The target was a DUF4406 domain-containing protein: MATVKHNCTYVSGPMSGLEDFNHPAFNAKAAELRAAGEEVINPAEFDAEIGPDQSWDTYLRRDLILLAQHCNKIVLLPGWQSSIGARLELHVAEQLGMTVVYPTGETVHHRPAGAVKLAQHREVFA

The starting nanobody, numbered sequentially along its chain, was: QVQLQESGGGLVQAGGSLRLSCAASGNNFRVIPMGWYRQAPGKEREFVASINRRGSAYYADSVKGRFTISRDNAKNTVYLQMNSLKPEDTAVYYCAVVVLYETELLLIKTYWGQGTQVTVSS

In silico complex, binder last:
């Protein structure tokens, strides 16, 4: 039985309103990361699994599960700031202590929210 | 476990053609994208081509128009037709397969082939 590990890099960025749902940009980044030896979660590849006529929240639920369950790193594509989904994914990644890579290449390492006791965490984020 | 069987490499003159194939076998898994990467001596591994389950293909700029990727979903097999080969295409070519194990808490894993040598002489 394989053990679930947080060893994947998640590709995050805008899709809605872009040509081909911006899949070329997602696929290019995923290819680059895989060539470097990373395990990659590319949401564009999973769209084929659930079909093209699902509601936005169906895609987001799938993507949040993949992000939270498998990833320790998120890589943001250009235009992420205007994407509601990408900003939400970034927030989750930050709270879960993932490494964040911005389109500029800037890399930020986060401490998991649960690195302190739960009572202290609530006081900090309340 | 997923087992990958690669074939089709070899030595070819510049301008020639080769066809690579890679078959994924095993139980209780689904293949998401399949693709090819290559690594020349002293260089980093680089992407060549990939294809999703719906048959949409994506290529590195250096191979567009010369290489064609295809897949047979019933056989979990990916093919790379390499035409108009150049000496700079010389590399070890690796099949890469992203696998989903639904019965193991949605485990996702990339499997890499052992590599097949492609040598293009001038």
């Amino acid at each position: 039985m394989a053990t679930v590990k947080h060893n994947c890099t998640y590709v995050s960025g805008p899709m809605s309103g872009l040509e081909d749902f911006n899949h070329p940009a997602f696929n290019a980044k995923a290819a680059e990361l895989r060539a470097a030896g990373e395990e990659v979660i590319n949401p564009a590849e999973f769209d084929a699994e659930i079909g093209p006529d699902q509601s936005w929240d169906t895609y987001l639920r799938r993507d949040l599960i993949l992000l939270a369950q498998h990833c320790n790193k998120i890589v943001l594509l250009p235009g992420w700031q205007s994407s509601i989904g990408a900003r939400l994914e970034l927030h989750v990644a930050e709270q879960l202590g993932m490494t964040v890579v911005y389109p500029t290449g800037e890399t930020v390492h986060h401490r998991p929210a649960g690195a302190v006791k739960l009572a202290q965490h609530r006081e900090v984020f309340a | 476990q997923v087992q990958l069987q690669e074939s089709g490499g070899g030595l070819v003159q510049a301008g020639g053609s080769l066809r690579l194939s890679c078959a994924a076998s095993g139980n209780n898994f689904r293949v998401i994208p399949m693709g090819w990467y290559r690594q020349a001596p002293g260089k980093e591994r680089e992407f060549v081509a990939s294809i999703n389950r719906r048959g949409s293909a994506y290529y590195a700029d250096s191979v567009k128009g010369r290489f064609t990727i295809s897949r047979d979903n019933a056989k979990n097999t990916v093919y790379l037709q390499m035409n108009s080969l150049k000496p700079e295409d010389t590399a070890v070519y690796y099949c890469a397969v992203v696998v989903l194990y639904e019965t193991e808490l949605l485990l996702i894993k990339t499997y890499w082939g052992q590599g097949t040598q492609v040598t293009v002489s001038s």

All structures and binding effects described here were computed, and would need experiments to confirm them.

## Round 1: T to S at position 110

The first substitution was T to S at position 110, in CDR3, where the threonine hydrogen-bonded to target E39 through both backbone and side chain. Predicted affinity fell sharply, and the starting design remained the incumbent. The variant could not be placed reliably on the target. Since serine keeps the hydroxyl and lacks only a methyl group, a hydroxyl alone was apparently not enough here.

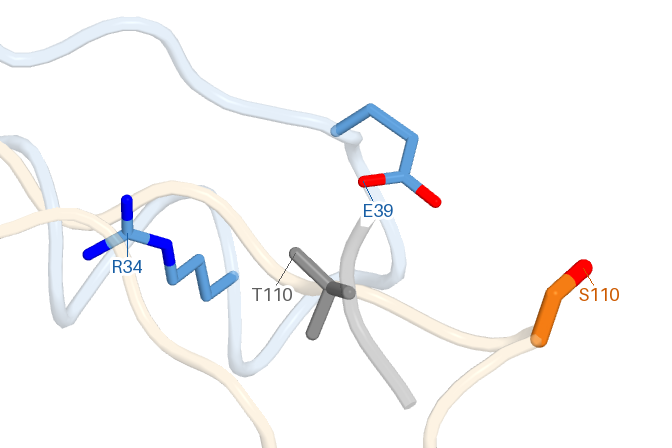
T to S at position 110, overlaid on the incumbent's pose, with the old side chain gray, the new one orange, and target R34 and E39 blue. In every panel, a dashed line is a polar contact in that particular model; some don't hold up in repeat predictions, and the text doesn't count them.

## Round 2: T to N at position 110

T to N at position 110 offered target E39 an amide in place of the threonine hydroxyl. This was a much poorer predicted binder and was dropped. No dependable binding geometry emerged, suggesting that the ability to hydrogen-bond was insufficient without a suitable shape.

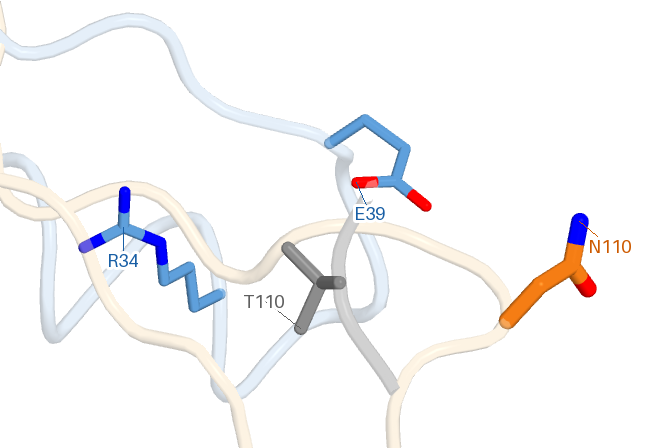
T to N at position 110, overlaid on the incumbent's pose beside target R34 and E39.

## Round 3: R to A at position 30

In CDR1, R to A at position 30 removed a side chain that formed a salt bridge with target E49. Predicted affinity was essentially unchanged, and the incumbent stayed. Alanine made no persistent contact with the target, so the bridge probably contributed little, as is common when water competes for the charges.

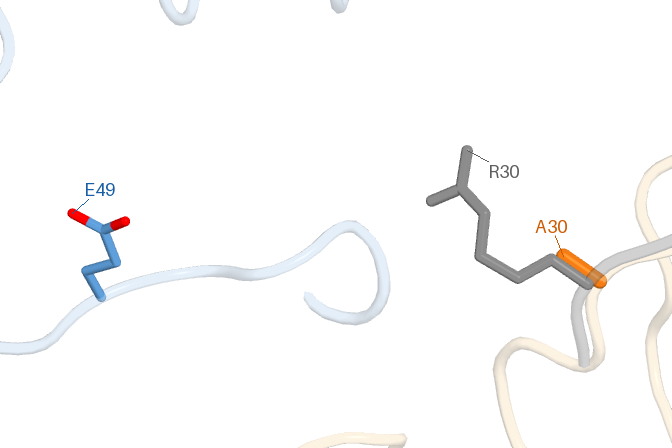
R to A at position 30, with target E49.

## Round 4: R to L at position 30

R to L at position 30 replaced the same partner of target E49 with a hydrophobic residue. The modelled interaction held about level, so arginine was retained. Leucine only grazed E49, while binder V98 gained packing against target R34. Neither change seemed to bring a net benefit.

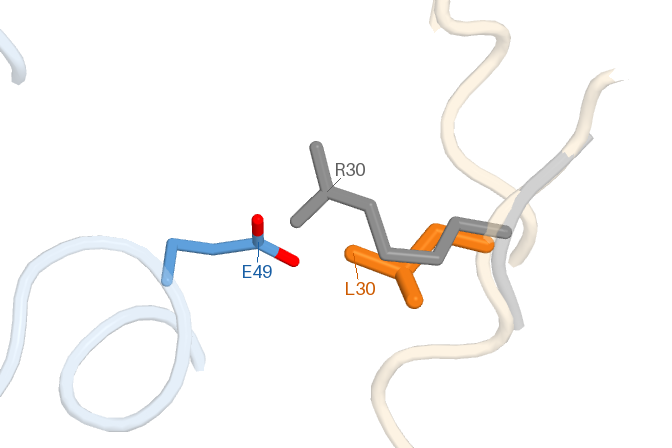
R to L at position 30, shown with target E49.

## Round 5: T to K at position 110

T to K at position 110 put a long, positive side chain where threonine had hydrogen-bonded to target E39. The modelled interaction got far weaker, and the substitution was discarded. Lysine might have paired with the glutamate, but no convincing complex was found. Complementary charge apparently could not make up for a poor local fit.

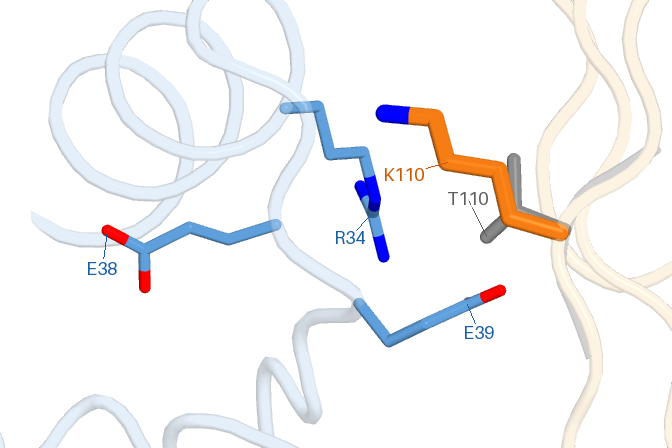
T to K at position 110, overlaid on the incumbent's pose near target R34, E38 and E39.

## Round 6: K to G at position 109

K to G at position 109 removed a CDR3 side chain that only brushed target E39. Predicted affinity was much lower, so the lysine stayed. The variant had no well-defined placement, which losing so slight a contact does not explain. Glycine may have loosened the backbone between binder I108 and T110, both of which engaged the target.

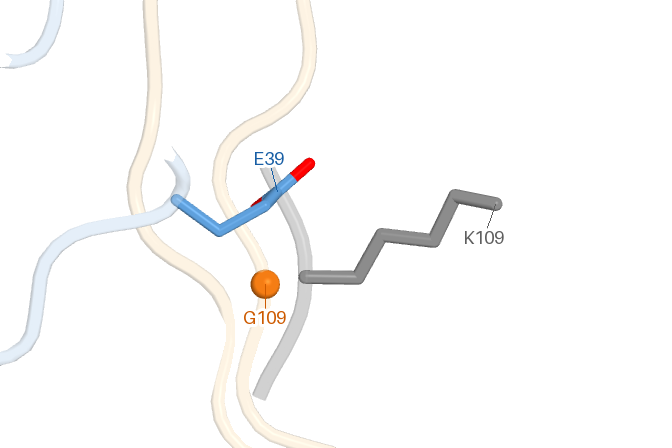
K to G at position 109, with target E39.

## Round 7: R to Y at position 30

R to Y at position 30 exchanged the arginine bridging to target E49 for a neutral aromatic residue. The variant was neither a better nor a poorer predicted binder, and was not adopted. Tyrosine hydrogen-bonded to E49. With a salt bridge, a hydrogen bond and no contact all faring alike, this position seemed to bear little load.

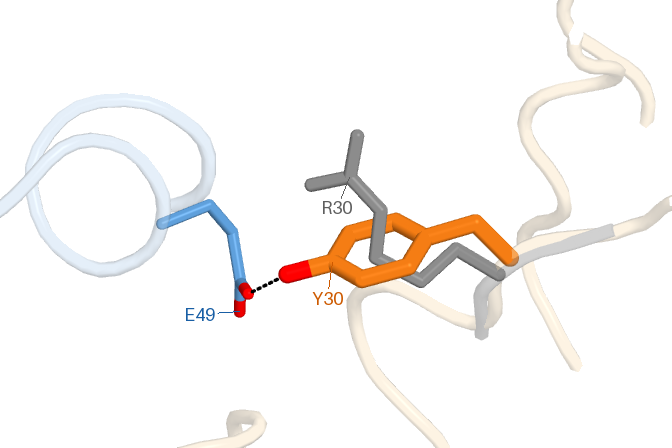
R to Y at position 30, beside target E49.

## Round 8: Y to K at position 58

In CDR2, Y to K at position 58 replaced a ring that rested against target N27 and A28. Predicted affinity fell, and the incumbent stood. The complex was too uncertain for new contacts to be read. A flexible, charged side chain plausibly suited this uncharged patch of helix less well than the ring had.

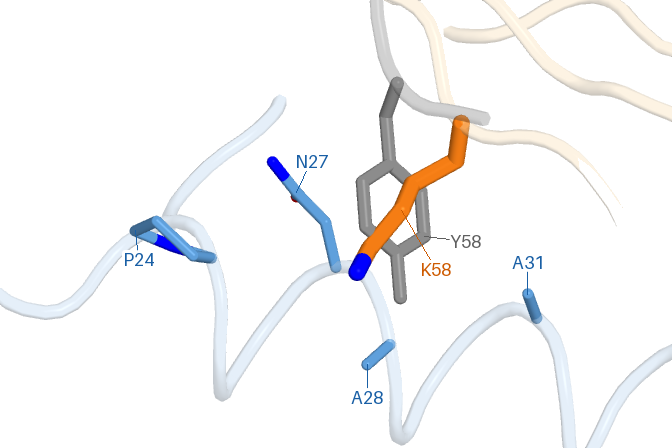
Y to K at position 58, with target P24, N27, A28 and A31.

## Round 9: I to E at position 32

I to E at position 32 introduced an acid into CDR1, where isoleucine lay against target E45 and E49. Predicted affinity hardly moved, and isoleucine was kept. The glutamate packed against target F46, with its charge close to that of E49. The packing may have offset any repulsion, or solvent may have screened the charges.

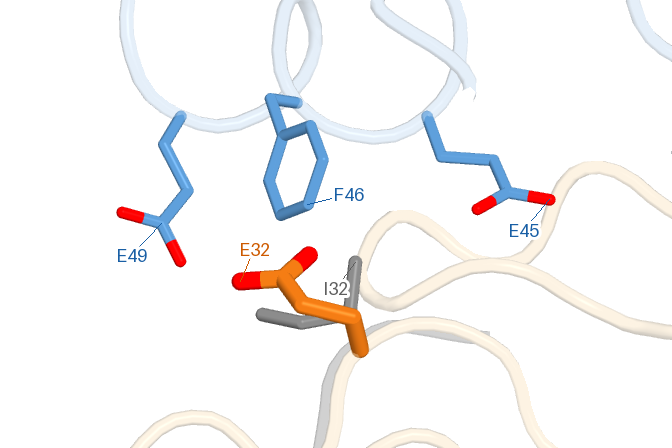
I to E at position 32, among target E45, F46 and E49.

## Round 10: Y to L at position 58

Y to L at position 58 put a smaller aliphatic group in place of the ring contacting target N27 and A28. The result was a better predicted binder and became the incumbent. Leucine preserved both contacts, and in CDR3 binder L106 gained packing against target L66. A compact nonpolar side chain probably fitted this helix surface better than tyrosine or lysine, perhaps letting the nanobody settle differently.

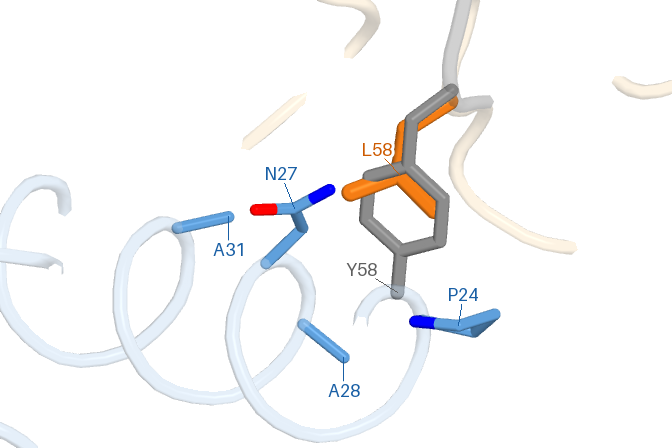
Y to L at position 58, with target P24, N27, A28 and A31.

## Round 11: L to P at position 106

With L58 in place, L to P at position 106 altered a CDR3 residue that touched target L66 and made a backbone hydrogen bond to target H70. The modelled interaction was about as strong as before, and leucine stayed. Proline kept the hydrogen bond but lost the L66 contact, and binder I32 came away from target F46. The backbone interaction may have mattered more than the side chain, or proline's rigidity may have compensated.

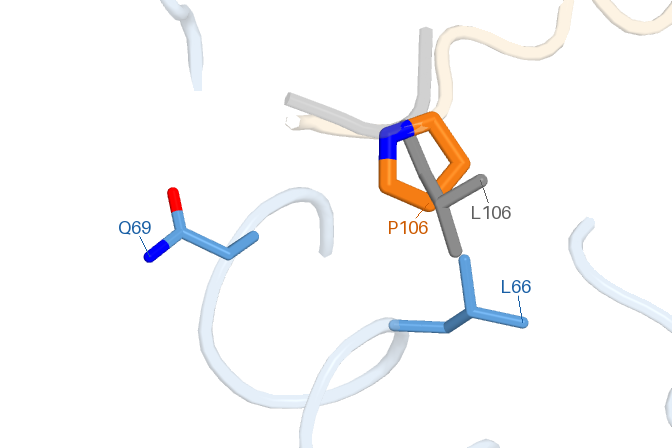
L to P at position 106, near target L66 and Q69.

## Round 12: T to H at position 110

T to H at position 110 set an imidazole ring where threonine made its hydrogen bonds to target E39. Predicted affinity rose, and H110 joined L58 in the incumbent. Histidine lay against E39 and hydrogen-bonded to the backbone of target V40. Nearby, binder L106 picked up target I65, and binder I108 gained packing and a backbone hydrogen bond with target H70. The ring seemed to combine a packing surface with a well-aimed polar group, as serine, asparagine and lysine had not.

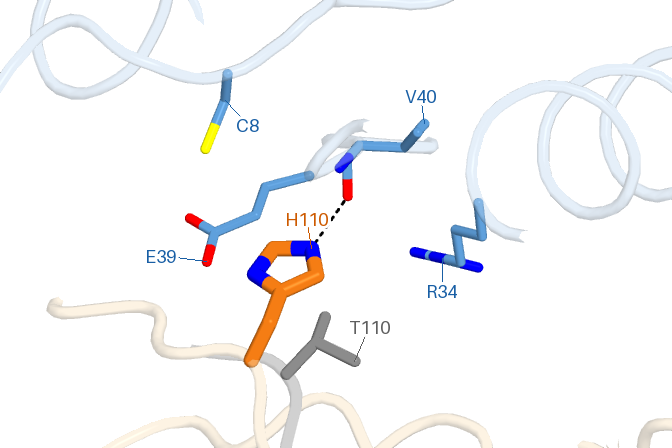
T to H at position 110, with target C8, R34, E39 and V40.

## Round 13: I to R at position 32

I to R at position 32 brought a positive charge to a site where the incumbent's isoleucine contacted target E45, F46 and E49. Predicted affinity dropped steeply, and the substitution was rejected. Arginine did form a salt bridge with E49 and still touched F46, but the E45 contact disappeared. Binder I108 also lost its packing against target L66 and its backbone hydrogen bond to target H70. Since glutamate had been tolerated in an earlier background, the likelier problem was arginine's length disturbing the seating of CDR3.

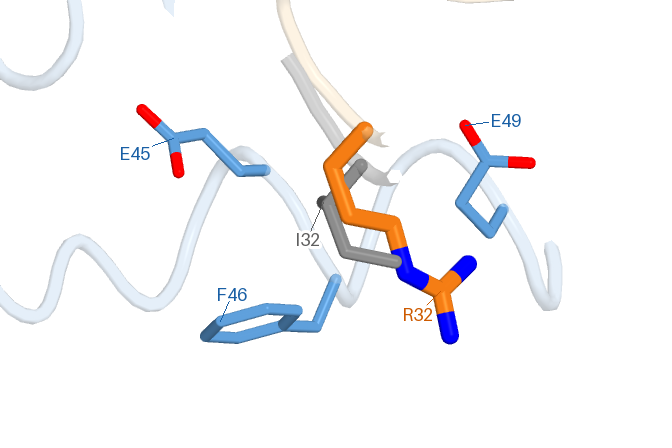
I to R at position 32, among target E45, F46 and E49.

## Round 14: H to I at position 110

H to I at position 110 replaced the ring that lay on target E39 and bonded to the backbone of target V40. The modelled interaction became much weaker, so histidine remained. Isoleucine packed against target R34 and E39 and made a backbone hydrogen bond to E39, but its side chain could not bond to V40. Binder L106 lost target I65, and binder I108 lost its hydrogen bond to target H70. Nonpolar bulk alone apparently could not hold the loop as histidine did.

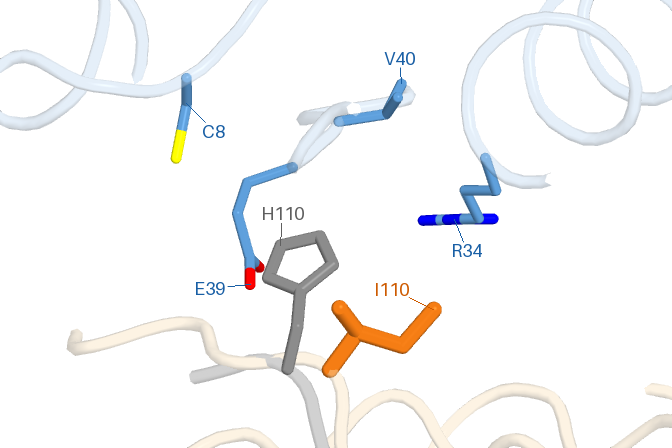
H to I at position 110, with target C8, R34, E39 and V40.

## Round 15: L to F at position 106

L to F at position 106 enlarged a residue that sat against target I65 and L66, with backbone hydrogen bonds to target Q69 and H70. There was no appreciable change in predicted affinity, and the incumbent was kept. Phenylalanine preserved all these contacts and also reached target R62. As with proline, the outcome suggested that the backbone interaction counted for more than side-chain size.

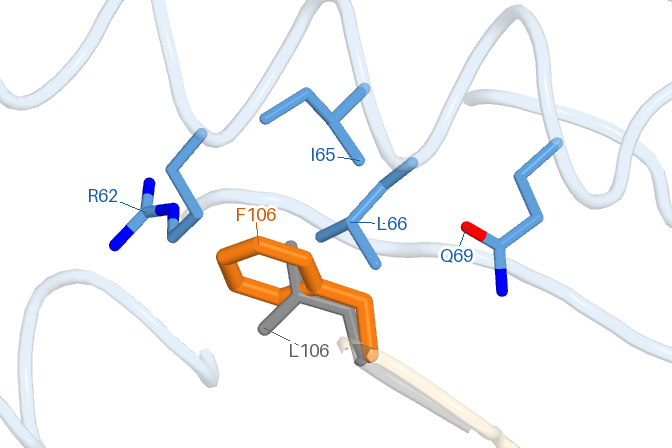
L to F at position 106, with target R62, I65, L66 and Q69.

## Round 16: L to R at position 100

L to R at position 100 changed a CDR3 residue that had no consistent contact with the target. Predicted affinity was higher, and the variant became the incumbent. Arginine formed a salt bridge with target E49, while binder R53 gave up its own bridge to that residue. This was an exchange of partners, so the contacts alone do not explain the gain. Position 100 may have offered better geometry, or helped tether CDR3.

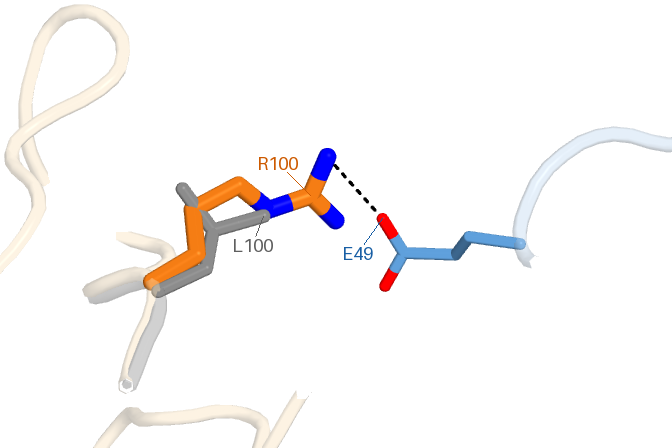
L to R at position 100, with target E49.

## The final design and what the predictions favored

The best design carried Y to L at position 58, T to H at position 110 and L to R at position 100: QVQLQESGGGLVQAGGSLRLSCAASGNNFRVIPMGWYRQAPGKEREFVASINRRGSALYADSVKGRFTISRDNAKNTVYLQMNSLKPEDTAVYYCAVVVRYETELLLIKHYWGQGTQVTVSS

It was a far better predicted binder than the starting nanobody, although confidence in its modelled interface was only moderate.

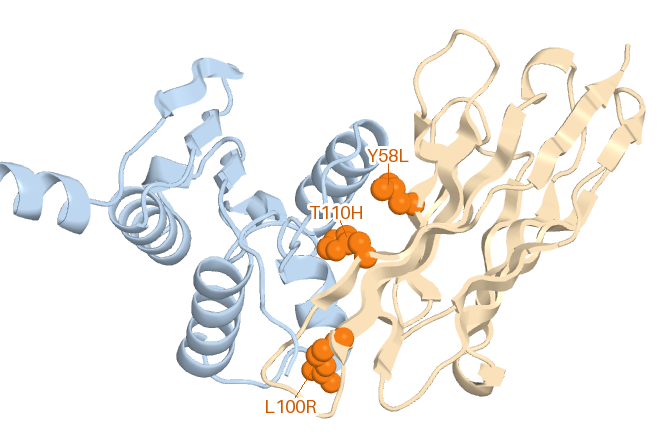
The whole final complex, with the target pale blue, the binder pale orange, and the substituted side chains L58, R100 and H110 as orange spheres.

The predictions favored a binder anchored through CDR3. Position 110 did best with histidine, which combined packing against target E39 with a hydrogen bond to the V40 backbone. Binder I108 supplied a hydrophobic side chain to target I41, F46, L66 and H70, though it was never varied. Position 106 bonded through its backbone and accepted leucine, proline or phenylalanine. Arginine was preferred to leucine at position 100, facing target E49, and compact, nonpolar leucine was the best residue tried at position 58, beside target N27. The binder's framework residues Y37 and F47, also unvaried, covered the target helix bearing A31, R34 and A35.

The predictions disfavored serine, asparagine, lysine or isoleucine at binder position 110, glycine at 109, lysine at 58 and arginine at 32, while position 30 was indifferent to everything tried. A salt bridge to target E49 was therefore no guarantee of higher predicted affinity, and seemed to help only from a suitable position that left the CDR3 contacts in place.